# A nanobody against a Bdellovibrio chemoreceptor zinc-binding domain-containing protein

Target sequence: MKTNDIVLAHAKYKLSLRNFVENGSELQVPDEDLLFWLRDNKRSLSHLPAFQHLEKEHEAFCNYVSAVLTLVDAGQRSQARELIKSEMFVLLSEEIVSSIAVLERAAK

Starting nanobody: QVQLQESGGGLVQPGGSLRLSCAASGDIDSILAIGWYRQSPGKQRELVATIVKVLGTDHVYSVKGRFTISRENAKNAWYLQMNSLKPEDTGVYYCHALPDGEPDSWGQGTQVTVSS

A model of the two together, with the target as the first chain:
């Protein structure tokens, strides 16, 4: 999977998460393509600081999402909405996209 | 509404430590999350660490392993402990609060300079 494809997959996951929180639609995937991509590329890329940084950003993103999902499961949908609409969530996601671009350049 | 004020920034040698403080006032009980961010010259702000309140319990997430966020309820304050500082940690550090049902709040920032 190319880096453009994982950026698109990340965007699709965020949309699915938003629909789940707001409308109760099905959350599409418990594992996202970025998680699989990181695992598949770890041996070849883990020496790059950009890859190590992306791993930490992705971990933080997943932990943040886990908090959102816990709130929805407990019936605290309003608080879950606040978390995914926050500038905190926006910046965390943008850091992932930016780090993917940095990694793409470093791996050339 | 919530107001934030950071303190504790300054000049430090590589390998040193600093403890940043974020003092909050206003509707403290409404805060769902507190985050520390940094902005280095010429770069976008990036998340350093966050505390999220989930069902009354604080959950801590750190992007930088050398930095630890903590809370002291009695003083309405959150701290960022920064250890093993490197020149690349130089930047302005911001505290951010997400109140329930209110707009996000940002502090004014505190400068951290790590100089060899």
């Amino acid at each position: 999977m190319k880096t453009n494809d994982i950026v698109l997959a990340h965007a699709k996951y965020k949309l699915s998460l938003r629909n789940f929180v707001e409308n109760g639609s099905e959350l599409q995937v418990p594992d996202e393509d970025l998680l699989f991509w990181l695992r598949d590329n770890k041996r070849s890329l883990s020496h790059l600081p950009a890859f190590q940084h992306l791993e930490k950003e992705h971990e933080a993103f997943c932990n943040y999402v886990s908090a959102v999902l816990t709130l929805v499961d407990a019936g605290q949908r309003s608080q879950a909405r606040e978390l995914i609409k926050s500038e905190m969530f926006v910046l965390l996601s943008e850091e992932i996209v930016s780090s993917i671009a940095v990694l793409e350049r470093a791996a050339k | 509404q919530v107001q934030l004020q950071e303190s504790g920034g300054g000049l430090v040698q590589p390998g040193g430590s600093l403890r940043l403080s974020c003092a909050a006032s206003g509707d403290i009980d409404s805060i769902l999350a507190i985050g520390w961010y940094r902005q280095s010259p010429g770069k976008q702000r990036e998340l350093v660490a966050t505390i999220v309140k989930v069902l009354g319990t604080d959950h801590v997430y750190s992007v930088k392993g050398r930095f630890t966020i903590s809370r002291e309820n009695a003083k309405n304050a959150w701290y960022l402990q920064m250890n093993s500082l490197k020149p690349e940690d130089t930047g302005v550090y911001y505290c951010h609060a997400l109140p329930d049902g209110e707009p996000d709040s940002w502090g004014q920032g505190t400068q951290v300079t790590v100089s060899s």

The starting design sat against a mostly helical surface. Its CDR2 covered the target's Tyr64, Ala67, Leu71 and Ala74, while CDR1 and CDR3 lay around the target's Glu82, Leu83 and Met88. Its framework reached the target's Leu91, Leu92 and Glu95.

All structures and outcomes here were computed, not measured in any assay. Numbering is sequential along each chain, and every change was made to the nanobody.

## Round 1: leucine 55 to lysine

Leu55, in CDR2, rested on the target's Ala74. Relative to the starting design, lysine was predicted to disfavor complex formation. It kept that contact, and the nanobody's distant Asp104 lost a hydrogen bond, leaving no clear explanation.

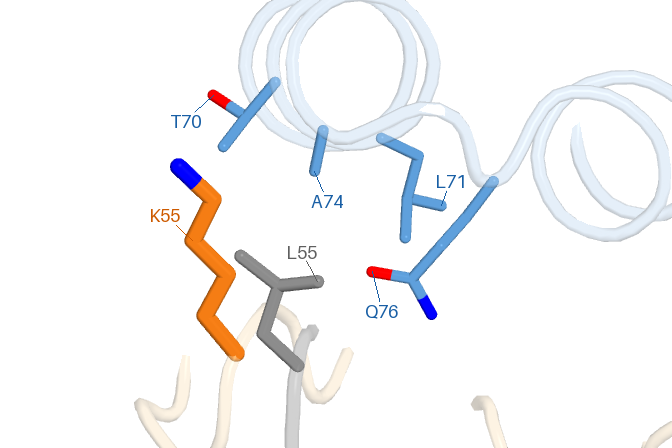
Leucine 55 to lysine near the target's Leu71 and Ala74, with the old side chain gray, the new one orange and target residues blue. In every panel, a dashed line is a polar contact in that particular model; a bond that most other predictions lack is treated as absent in the text.

## Round 2: leucine 98 to tyrosine, glycine 101 to arginine

In CDR3, Leu98 lay against the target's Leu83 and Ser86, and Gly101 grazed its Glu82. Predicted affinity went down sharply. No reliable placement emerged; either larger side chain may have crowded the loop.

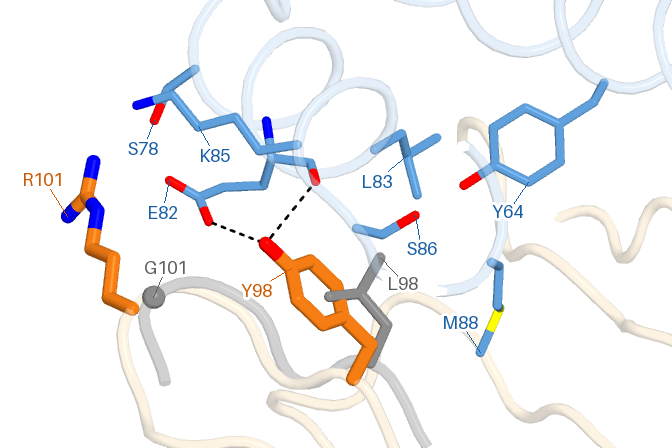
Leucine 98 to tyrosine and glycine 101 to arginine near the target's Glu82, Leu83 and Ser86.

## Round 3: threonine 50 to phenylalanine

Thr50, in CDR2, only brushed the target's Met88. The modelled hold became much tighter, making this the current lead. Phenylalanine reached the target's Asn63, Tyr64 and Met88, probably filling a largely hydrophobic space that threonine had left open.

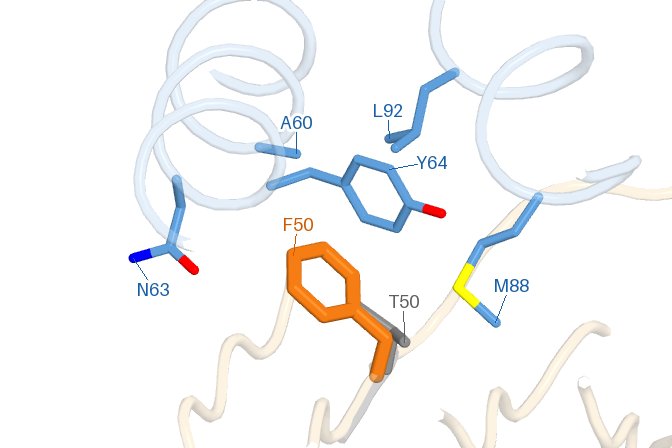
Threonine 50 to phenylalanine among the target's Asn63, Tyr64 and Met88.

## Round 4: threonine 57 to isoleucine, histidine 96 to glutamine

Thr57 in CDR2 had no lasting target contact; His96 in CDR3 leaned on the target's Met88. Afterward, predicted affinity was higher, and both changes were kept. Ile57 made no consistent contact, and Gln96 only skimmed the target's Glu87 and Met88. Framework packing on the target's Glu57 and Glu95 appeared, but the cause of the gain was unclear.

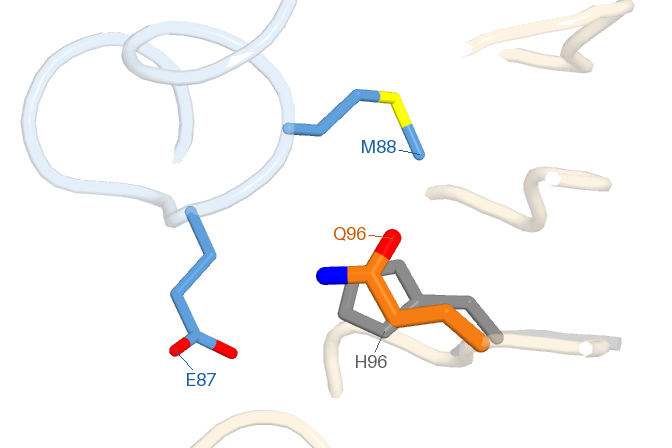
Histidine 96 to glutamine beside the target's Glu87 and Met88.

## Round 5: isoleucine 34 to methionine, leucine 55 to alanine

Ile34 in CDR1 grazed the target's Met88, and Leu55 covered its Ala74. Predicted binding deteriorated relative to the current lead. Methionine added no contact, while alanine left the target's Ala74 and just brushed Gln76, so lost packing may have contributed.

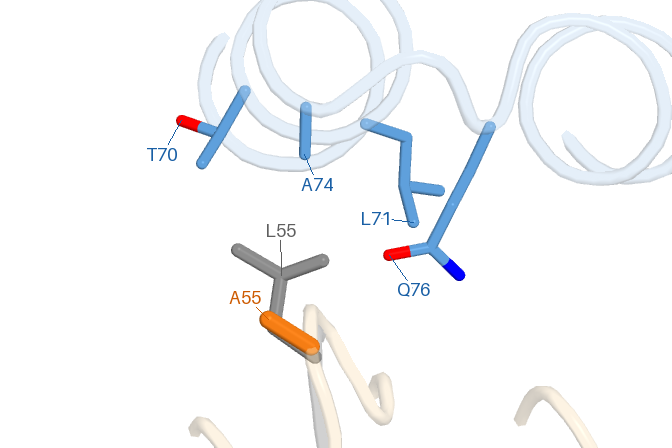
Leucine 55 to alanine near the target's Ala74 and Gln76.

## Round 6: phenylalanine 50 to tyrosine, aspartate 104 to asparagine

Phe50 now contacted the target's Ala60, Tyr64 and Met88. Asp104, in CDR3, hydrogen-bonded to the backbone of the target's Glu87, despite their like charges. The pair left predicted complex formation essentially unaffected and was dropped. Tyrosine hydrogen-bonded to the target's Asn63 and its Ala60 and Tyr64 backbone, while asparagine lost regular contact. Gains and losses perhaps cancelled.

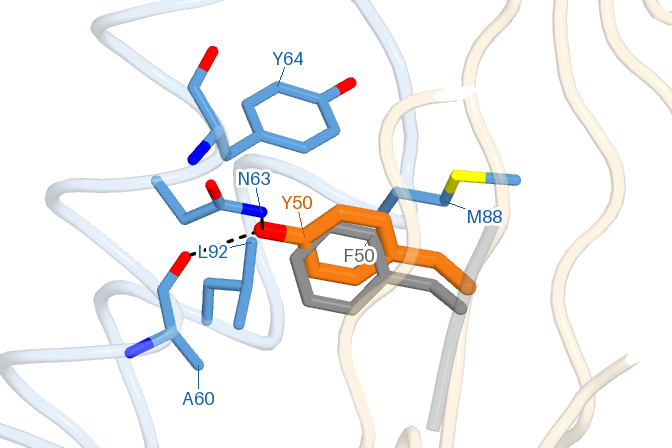
Phenylalanine 50 to tyrosine among the target's Ala60, Asn63 and Tyr64.

## Round 7: phenylalanine 50 to valine, leucine 55 to threonine

Phe50 spanned the target's Ala60, Tyr64 and Met88, and Leu55 met its Ala74. Under these changes, computed affinity went down. Valine missed the target's Ala60, and threonine merely skimmed its Leu71 and Ala74. Either smaller residue could have left its site underfilled.

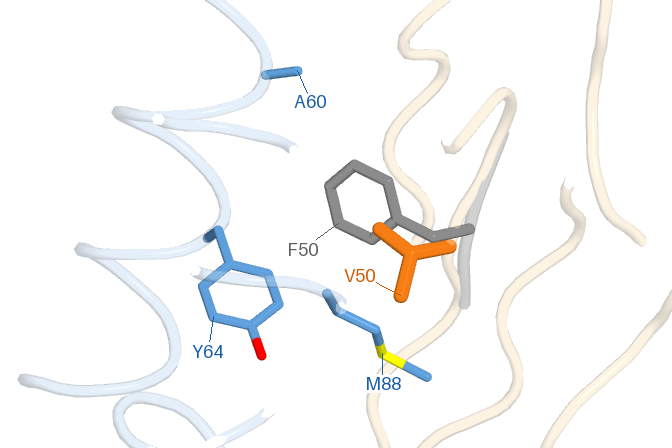
Phenylalanine 50 to valine near the target's Ala60, Tyr64 and Met88.

## Round 8: valine 54 to leucine, leucine 55 to glutamate

Val54, in CDR2, sat on the target's Ala67, Thr70 and Leu71, with Leu55 on its Ala74. The predicted hold was neither tighter nor looser, so the current lead stayed. Leu54 kept valine's partners and Glu55 only grazed the target's Ala74, suggesting some tolerance here.

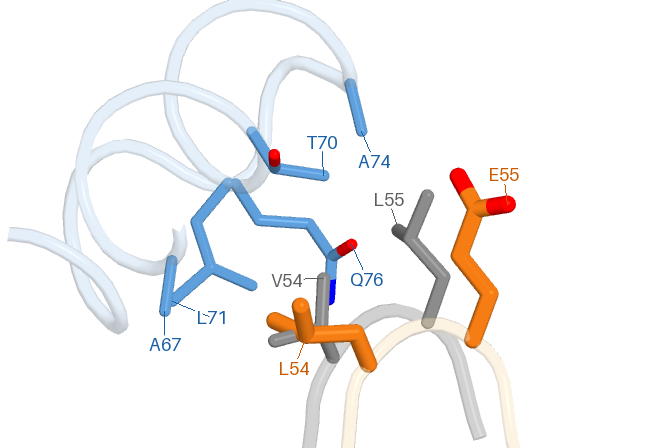
Valine 54 to leucine and leucine 55 to glutamate along the target's Ala67, Leu71 and Ala74.

## Round 9: leucine 32 to tryptophan

Leu32, in CDR1, touched the target's Gln79 and Glu82. With tryptophan, predicted affinity was lower. The ring also reached the target's Leu83, but the nanobody shifted and lost framework contacts with the target's Glu95. The extra bulk probably forced that move.

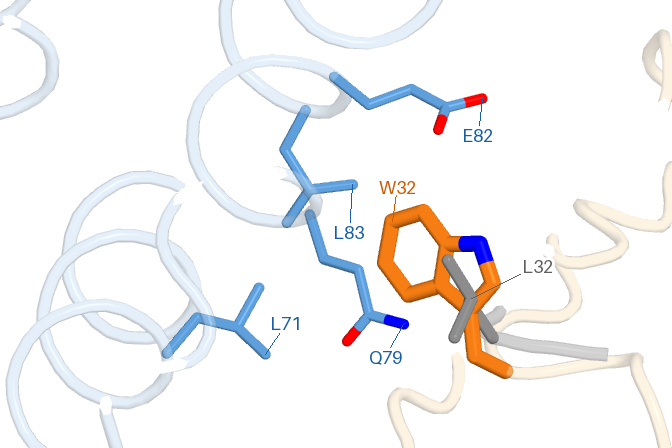
Leucine 32 to tryptophan near the target's Gln79, Glu82 and Leu83, with the old binder laid onto the new pose.

## Round 10: leucine 98 to isoleucine, aspartate 104 to tyrosine

Leu98 met the target's Leu83 and Ser86, and Asp104 lay against its Glu87. Predicted binding improved, and this became the current lead. Isoleucine added the target's Glu82 and Met88, while tyrosine packed on its Glu87 without charge repulsion. The nanobody's Lys64 also gained a salt bridge to the target's Glu95. Either change could have helped.

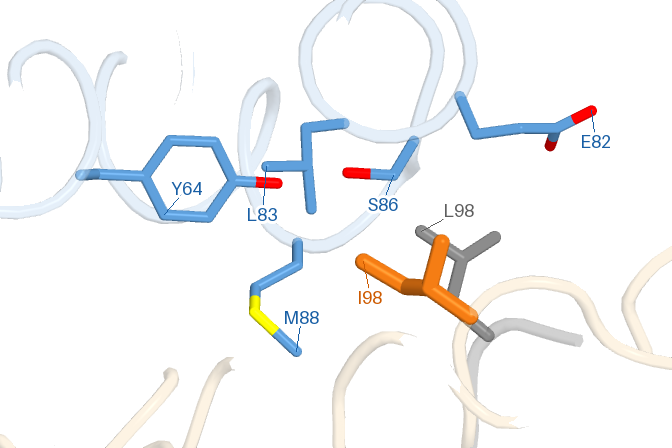
Leucine 98 to isoleucine among the target's Glu82, Leu83, Ser86 and Met88.

## Round 11: isoleucine 98 to methionine

Ile98 contacted the target's Glu82, Leu83, Ser86 and Met88. Methionine was predicted to disfavor the complex. It retained only Leu83 and Ser86 of those, suggesting that an unbranched chain fitted less snugly.

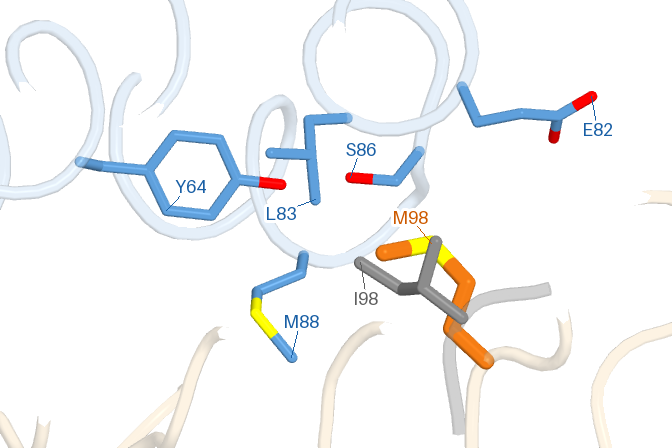
Isoleucine 98 to methionine near the target's Leu83, Ser86 and Met88.

## Round 12: leucine 32 to glutamine

Leu32 now rested on the target's Gln79 and Leu83. Modelled affinity held roughly steady, and leucine stayed. Glutamine kept both contacts, so size seemed to matter more than polarity here.

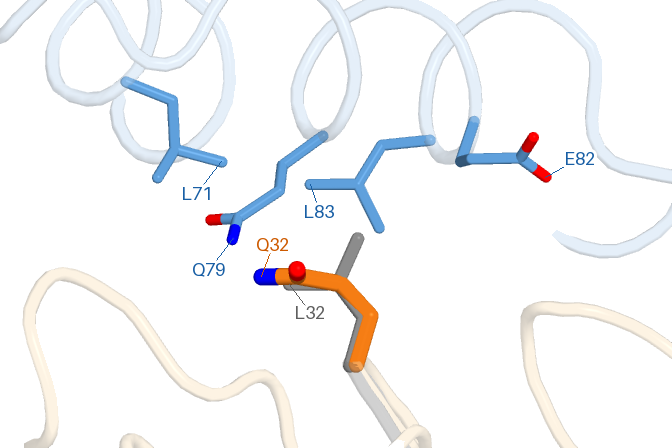
Leucine 32 to glutamine beside the target's Gln79 and Leu83.

## Round 13: leucine 55 to lysine, glutamine 96 to alanine

Leu55 lay on the target's Ala74, and Gln96 brushed its Glu87. The predicted hold loosened. Lysine only grazed the target's Thr70 and Ala74, and alanine had no lasting contact. Given round 1, lysine was a plausible contributor.

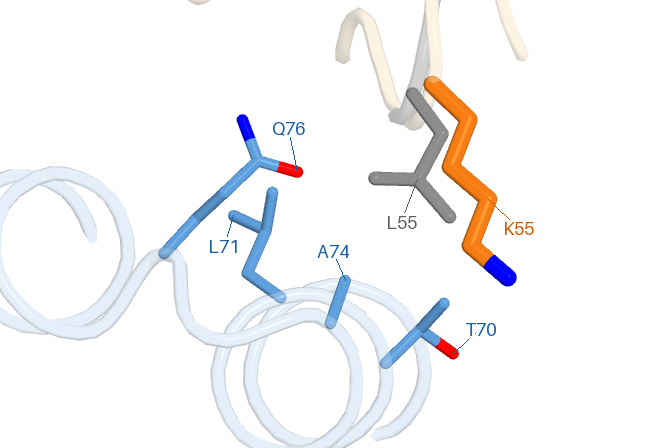
Leucine 55 to lysine near the target's Thr70 and Ala74.

## Round 14: isoleucine 98 to phenylalanine

Ile98 sat among the target's Glu82, Leu83, Ser86 and Met88. After this change, computed affinity was lower. The ring lost the target's hydrophobic Leu83 and Met88, perhaps being too broad to settle against them.

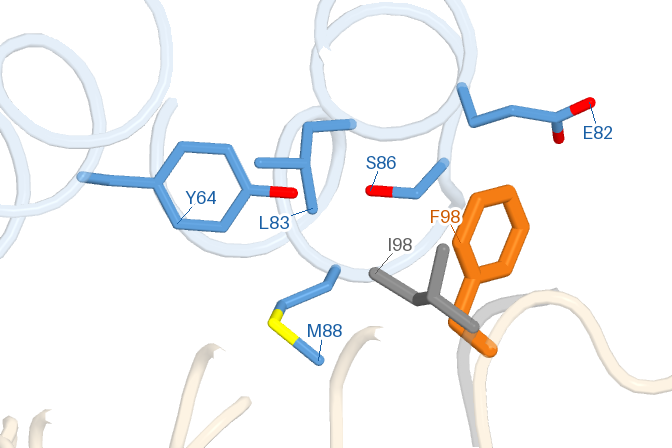
Isoleucine 98 to phenylalanine near the target's Glu82, Leu83 and Met88.

## Round 15: leucine 32 to tyrosine

Leu32 contacted the target's Gln79 and Leu83. Predicted binding deteriorated greatly. Tyrosine kept both and hydrogen-bonded to the target's Gln79 backbone, but the nanobody's Lys64 lost its salt bridge to the target's Glu95. As with tryptophan, a large ring seemed to disturb distant contacts.

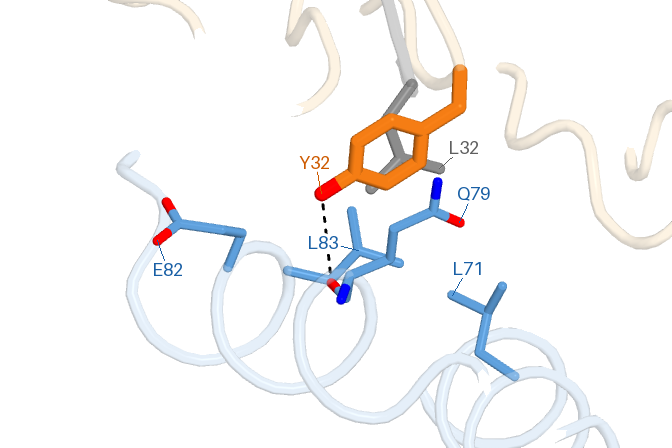
Leucine 32 to tyrosine beside the target's Gln79 and Leu83.

## Round 16: leucine 55 to isoleucine, isoleucine 98 to leucine

Leu55 touched the target's Ala74, and Ile98 its Glu82, Leu83, Ser86 and Met88. The swaps were predicted to disfavor complex formation. Ile55 kept its partner, whereas Leu98 lost the target's Glu82 and Leu83. That hinted at the importance of branching at 98, though neither change was isolated.

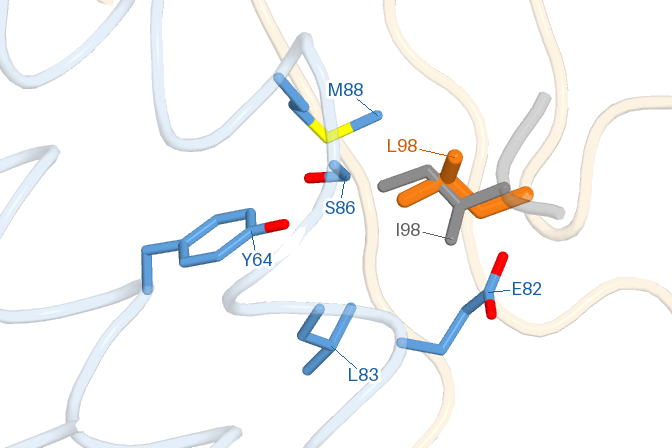
Isoleucine 98 to leucine near the target's Glu82, Leu83 and Met88.

## Round 17: valine 52 to tyrosine, glutamine 96 to histidine

Val52, in CDR2, bridged the target's Ala67 and Leu83, and Gln96 skimmed its Glu87. Predicted affinity fell steeply. Histidine regained the target's Met88, but tyrosine lost its Leu83, and the nanobody shifted, giving up framework contacts with the target's Glu95. Since earlier leads had carried histidine, tyrosine's bulk was the likelier cause.

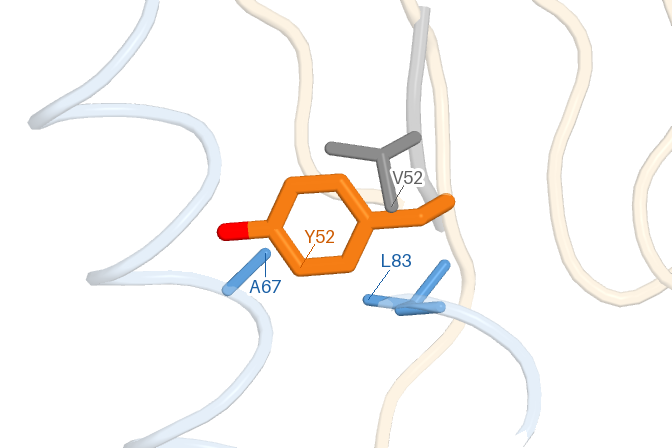
Valine 52 to tyrosine near the target's Ala67 and Leu83.

## The final design and what the target wants

The round 10 design was best overall, carrying Phe50, Ile57, Gln96, Ile98 and Tyr104. It had a confidently modelled interface and was predicted to bind far better than the start.

Final nanobody: QVQLQESGGGLVQPGGSLRLSCAASGDIDSILAIGWYRQSPGKQRELVAFIVKVLGIDHVYSVKGRFTISRENAKNAWYLQMNSLKPEDTGVYYCQAIPDGEPYSWGQGTQVTVSS

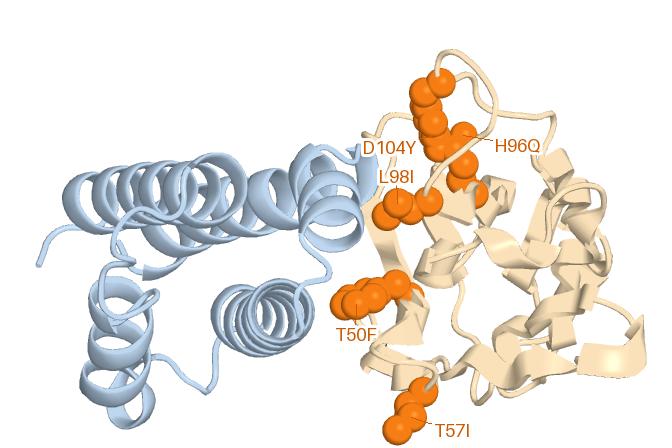
The whole final complex, target pale blue and nanobody pale orange, with side chains that differ from the start as orange spheres.

The predictions favored close hydrophobic fit: an aromatic ring at nanobody position 50 against the target's Tyr64 and Met88, and compact, branched isoleucine at 98 against its Leu83 and Met88. Aliphatic residues at 52, 54 and 55 covered the target from Ala67 to Ala74. Position 32 suited medium-sized leucine or glutamine, and uncharged tyrosine at 104 accompanied a gain beside the target's Glu87.

The framework shared the interface, with Tyr37, Leu47 and Trp106 on the target's Met88, Leu91 and Leu92, and Lys64 pairing with its Glu57 and Glu95.

The predictions argued against aromatic rings at 32, 98 and probably 52, methionine at 98, lysine at 55, and small residues at 50. A new local contact counted for little when the rest of the interface slipped.